Interviewer: The target is a halobacterial output domain-containing protein from Halorussus, possibly a single domain of it: MATADGNGPSRGGVPIYETRHDGDASLSQTIIEAVASAEGVDPTDRDLKLYEAVDLEALDTLFERRSSDDHWQFEFAIDGFLVVVTGSGHVSVWDS

The starting nanobody, numbered sequentially along its chain, is: EVQLVESGGGLVQAGGSLRLSCVASGIIIKGNLMAWYRQPPGNERDWVATIKNEYANVADSVKGRFTVSRDNAKNTLYLQMNSLEPEDTATYYCWDRVDKIWGQGTLVTVSS

Designer: Every structure and effect here is computed, and none comes from a binding measurement.

Interviewer: The binder's R97, in CDR3, lies against target F81 and D95, forming a salt bridge with the latter. Does R97→K reduce the hold on the target?

Designer: Yes, the predicted hold is greatly reduced, and the mutant has no dependable placement. Lysine keeps the charge, so arginine's reach and flat guanidinium group probably matter too.

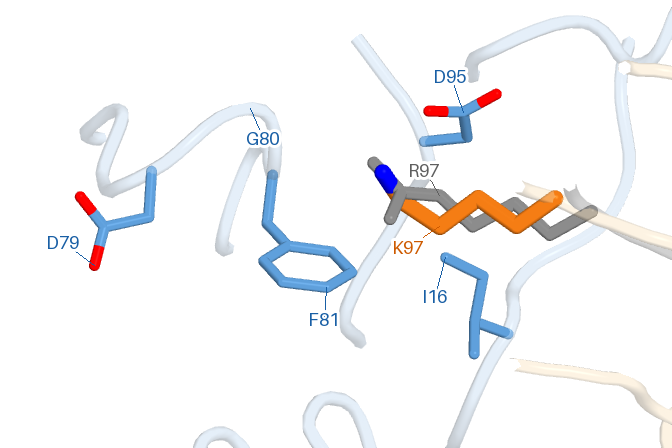
R97→K near target D79, F81 and D95, with the old side chain gray, the new one orange and target residues blue. Each close-up shows one of several predicted models, with close polar atoms joined by dashes; the text goes by what most predictions agree on, which may be fewer bonds.

Interviewer: The binder's N53, in CDR2, hydrogen-bonds to the backbone of target G40. Does N53→L lose or gain affinity?

Designer: It loses a great deal of predicted affinity, and its pose is uncertain. Leucine is similar in size, but its side chain cannot hydrogen-bond, which may explain the loss.

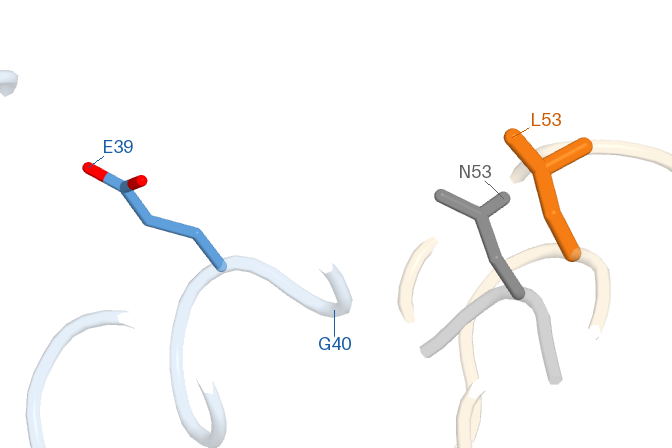
N53→L beside target E39 and G40.

Interviewer: The binder's W95, in CDR3, rests on target V14, I16 and D95. Following W95→L, how does binding compare with the current lead, still the starting design?

Designer: It is predicted to be far worse, with no convincing complex. Leucine is hydrophobic but probably too small to cover these strand residues.

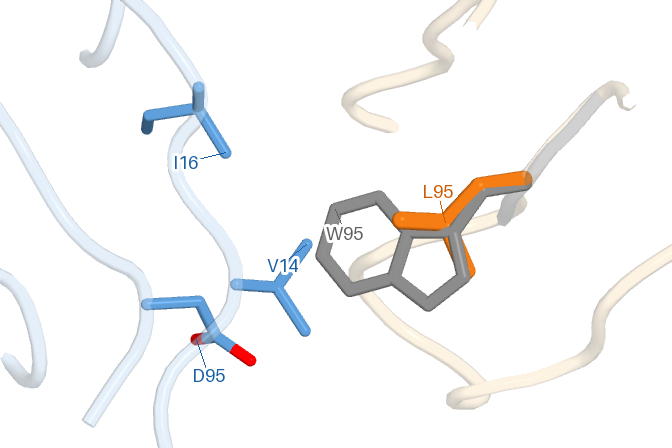
W95→L, overlaid on the earlier pose, with target V14, I16 and D95.

Interviewer: True or false: R97→P, replacing the binder arginine that meets target F81 and D95, would outperform the current lead.

Designer: False, it is expected to underperform badly, and its position is unresolved. Proline cannot form the salt bridge and may also distort CDR3.

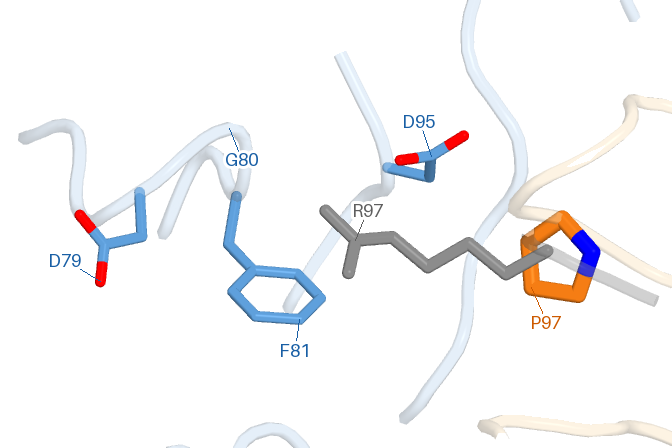
R97→P, superimposed on the earlier pose, with target F81 and D95.

Interviewer: W95→Y changes the binder's ring over target V14, I16 and D95. Does this mutant bind more tightly?

Designer: No, modelled binding is much weaker, without a reliable pose. Together with leucine, this suggests that the patch needs tryptophan's broad double ring.

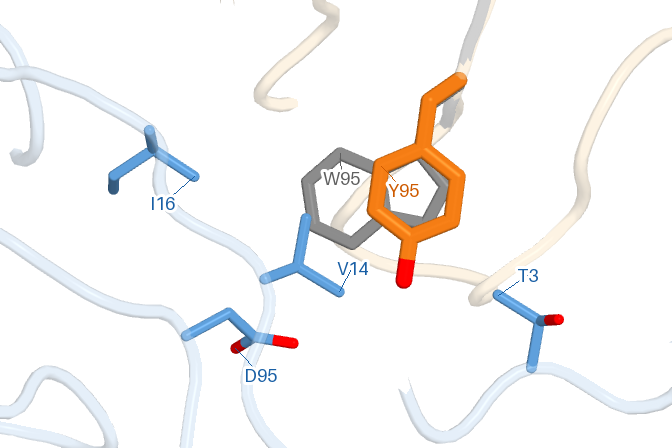
W95→Y, laid onto the earlier pose, with target V14, I16 and D95.

Interviewer: The binder's K52, in CDR2, leans on target E39 and G40. Does K52→R weaken or strengthen binding?

Designer: It sharply weakens predicted binding, leaving the arrangement in doubt. The charge is retained, so the bulkier tip may fit poorly where the target's helix ends.

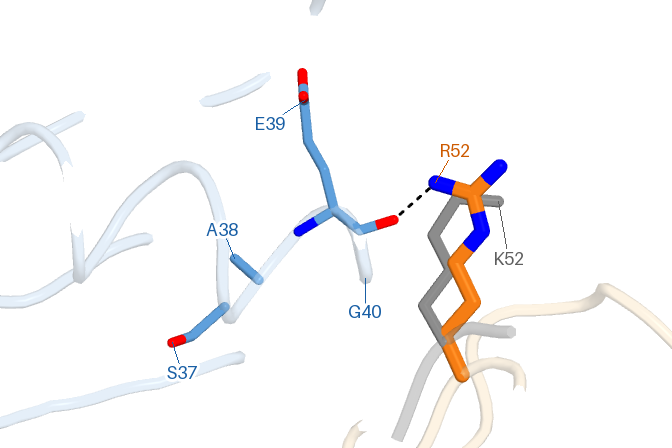
K52→R near target A38, E39 and G40.

Interviewer: The binder's I28, in CDR1, has no lasting contact with the target. Does I28→T reduce the hold?

Designer: No, the predicted hold becomes firmer, and this mutant becomes the current lead. T28 has no lasting contact either, and the binder's W102 stops touching target P9. The contacts don't explain the gain, though a smaller, polar residue might influence the shape of CDR1.

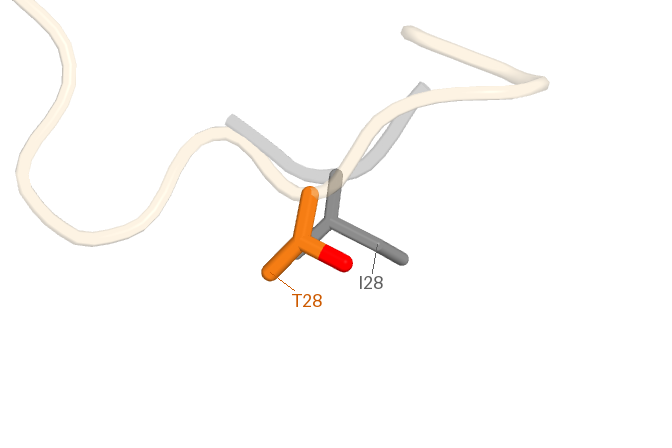
I28→T, with no target residue close enough to draw.

Interviewer: With T28 carried forward, N53→I replaces the binder's hydrogen-bond partner for the target G40 backbone. Is affinity lost or gained?

Designer: Much of the computed affinity is lost, and no trustworthy pose emerges. Like leucine, isoleucine offers that backbone no polar group, which is the likely problem.

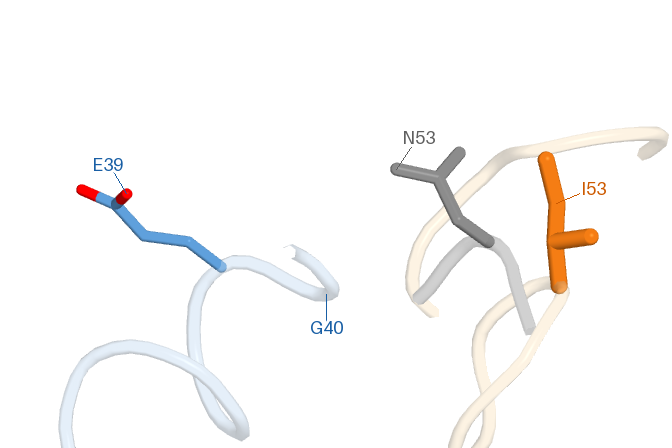
N53→I next to target E39 and G40.

Interviewer: In the current lead, the binder's CDR2 residue Y55 touches target G40, V41 and D42, hydrogen-bonding to the D42 backbone. How does binding compare following Y55→N?

Designer: The mutant is predicted to bind comparably, so the current lead keeps tyrosine. N55 touches target G40 and hydrogen-bonds to the backbones of A36 and V41. These bonds plausibly offset the lost contacts, suggesting that a ring is optional here.

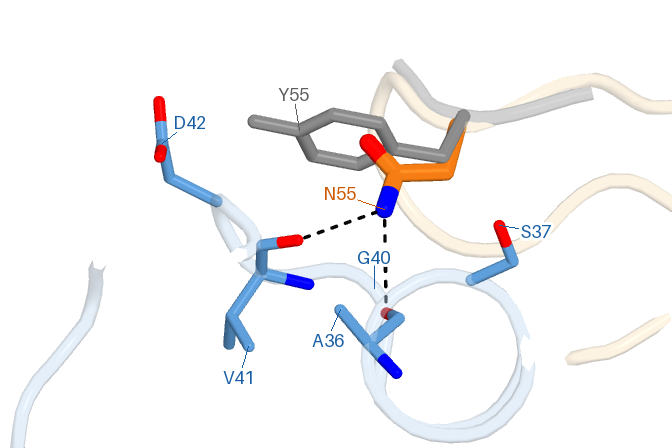
Y55→N among target A36, G40, V41 and D42.

Interviewer: The binder's L33, in CDR1, nestles against target I16, A38 and F81. True or false: L33→R would outperform the current lead.

Designer: False, it is predicted to fall far behind, with no credible docking. A long, charged side chain probably suits this nonpolar patch between helix and strands poorly.

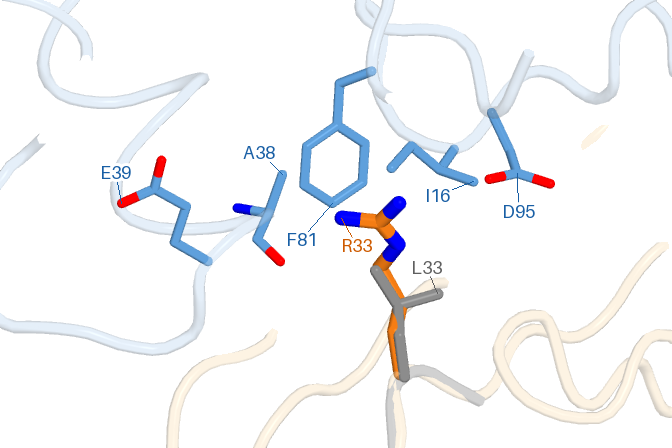
L33→R, overlaid on the earlier pose, with target I16, A38 and F81.

Interviewer: K52→L swaps out the binder lysine beside target E39 and G40. Does it bind more tightly?

Designer: No, binding is expected to be much weaker, and the placement is unclear. Leucine drops the positive charge near acidic E39. Given the arginine result, the site seems to need lysine's slender shape, perhaps along with its charge.

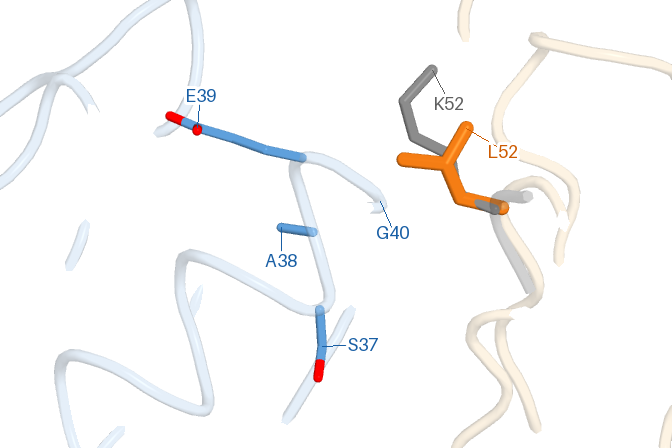
K52→L, superimposed on the earlier pose, with target E39 and G40.

Interviewer: Does L33→I, at the binder's contact with target I16, A38 and F81, weaken or strengthen binding?

Designer: It weakens it greatly in the prediction, which yields no settled complex. Isoleucine matches leucine's size but branches nearer the backbone, so shape appears to matter as well as hydrophobicity.

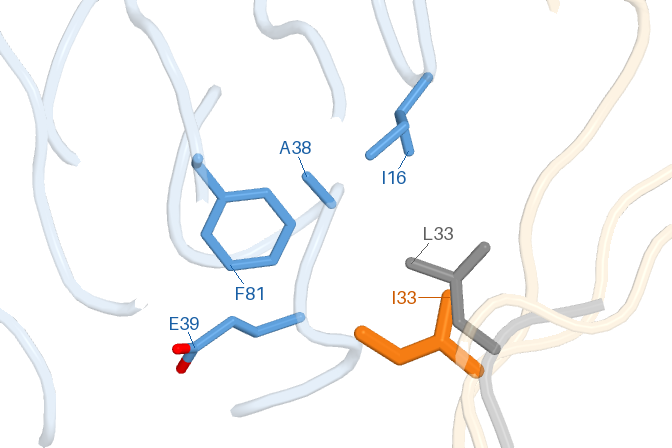
L33→I facing target I16, A38 and F81.

Interviewer: L33→M puts methionine where the binder's leucine meets target I16, A38 and F81. Does that reduce the hold?

Designer: Yes, the modelled hold drops steeply, and the pose is doubtful. A flexible, unbranched chain may not fill the space as leucine's forked tip does.

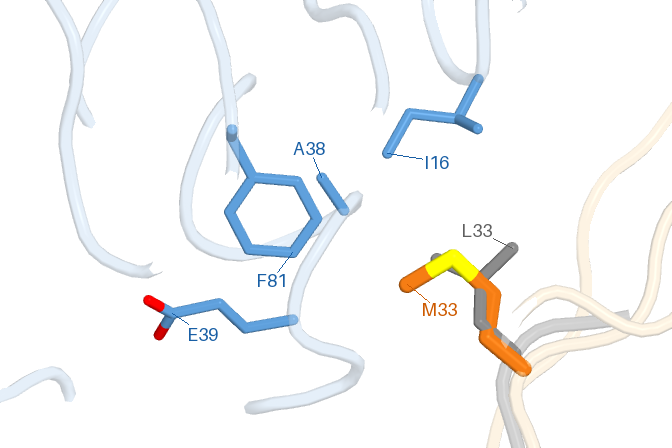
L33→M near target I16, A38 and F81.

Interviewer: Does L33→K, at that same binder contact with target I16, A38 and F81, lose or gain affinity?

Designer: It loses heavily in predicted affinity, with no dependable orientation. Lysine probably combines a poor fit with the cost of burying a charge.

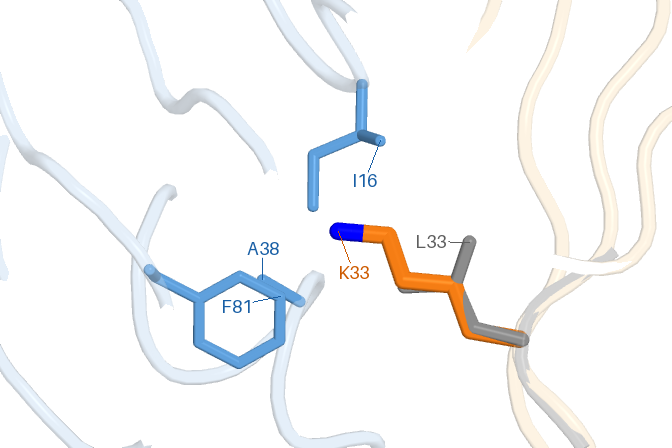
L33→K, laid onto the earlier pose, with target I16, A38 and F81.

Interviewer: L33→V shortens the binder side chain touching target I16, A38 and F81. How does it compare with the current lead?

Designer: Its computed binding is far worse, and where it sits is uncertain. Valine branches early, like isoleucine, and may also fall short of the patch.

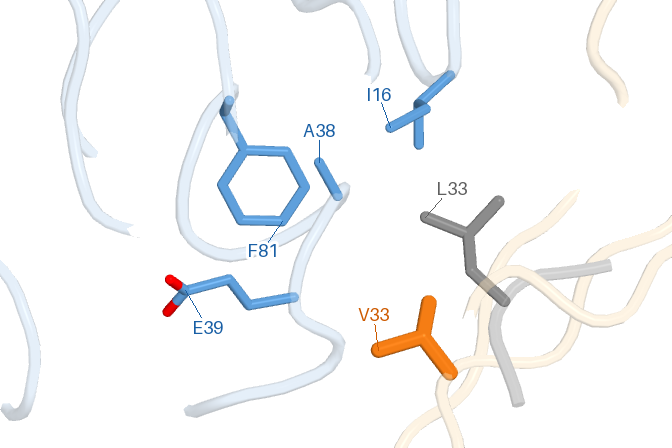
L33→V opposite target I16, A38 and F81.

Interviewer: True or false: R97→Y, exchanging the binder's partner for target F81 and D95, would outperform the current lead.

Designer: False, it is expected to underperform by a wide margin, without a convincing pose. A ring could contact F81 but cannot form a salt bridge with D95. Arginine seems to combine a flat surface and a charge as lysine, proline and tyrosine cannot.

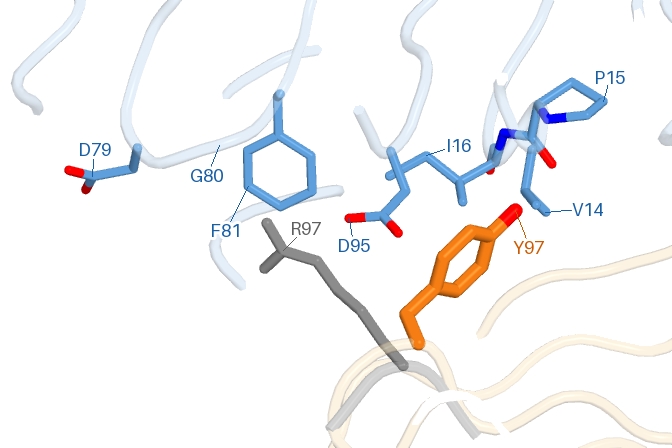
R97→Y, overlaid on the earlier pose, with target F81 and D95.

Interviewer: L33→G removes the binder side chain that lies on target I16, A38 and F81. Is binding tighter?

Designer: No, predicted binding is far weaker, and the complex is poorly defined. Glycine presumably leaves a gap where leucine fits and may loosen the binder's backbone.

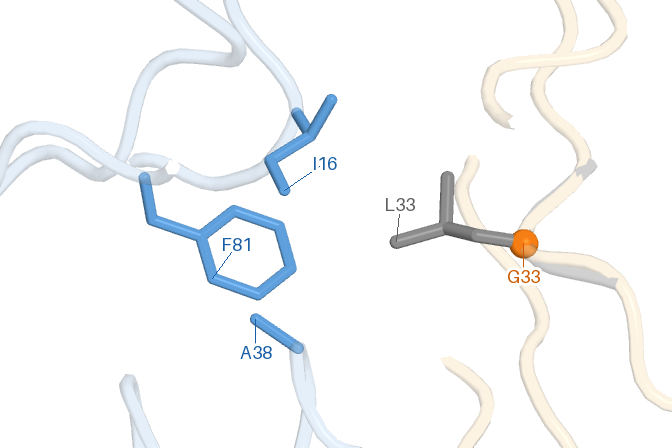
L33→G, superimposed on the earlier pose, with target I16, A38 and F81.

Interviewer: Y55→R replaces the binder tyrosine that touches target G40, V41 and D42 and hydrogen-bonds to the D42 backbone. Does it weaken or strengthen binding?

Designer: It strengthens predicted binding, and this mutant becomes the current lead. R55 forms a salt bridge with target E33, hydrogen-bonds to S37, and lies along A36, S37, G40 and P43. Arginine likely gains by reaching an acidic helix residue that neither tyrosine nor asparagine engages.

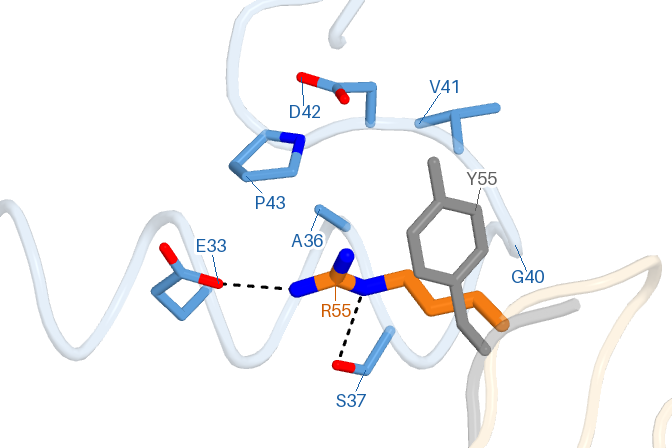
Y55→R with target E33, A36, S37, G40 and P43.

Interviewer: Which design is best overall?

Designer: The one carrying I28→T + Y55→R. It is predicted to bind far better than the start, although its modelled interface is only moderately certain. Its sequence is: EVQLVESGGGLVQAGGSLRLSCVASGITIKGNLMAWYRQPPGNERDWVATIKNERANVADSVKGRFTVSRDNAKNTLYLQMNSLEPEDTATYYCWDRVDKIWGQGTLVTVSS

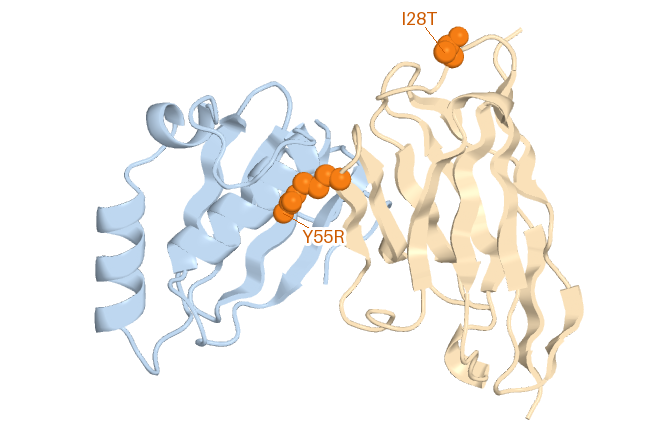
The final complex, target pale blue and binder pale orange, with the side chains changed by I28→T + Y55→R as orange spheres.

Interviewer: What does this target want from a binder?

Designer: The predictions favor closely fitted hydrophobic side chains with well-placed positive charges. They favor the binder's L33 against target I16, A38 and F81, its W95 over target V14 and D95, and its R97 meeting target F81 and D95. Around the end of the target's helix, they favor the binder's slender K52 beside E39, polar N53 at the G40 backbone, and long, positive R55 reaching E33. Threonine is preferred to isoleucine at binder position 28, for unclear reasons.

The binder's Y37, W47 and T50 also hydrogen-bond to the target's strand backbone at P15 and I16, and its K100 pairs with target D95, though no substitution tests their importance.

The predictions argue against charge or a different shape at binder position 33, smaller side chains at 95, nonpolar ones at 53, and even charge-preserving swaps at 52 and 97. Among the contact positions tried, only 55 accommodates change.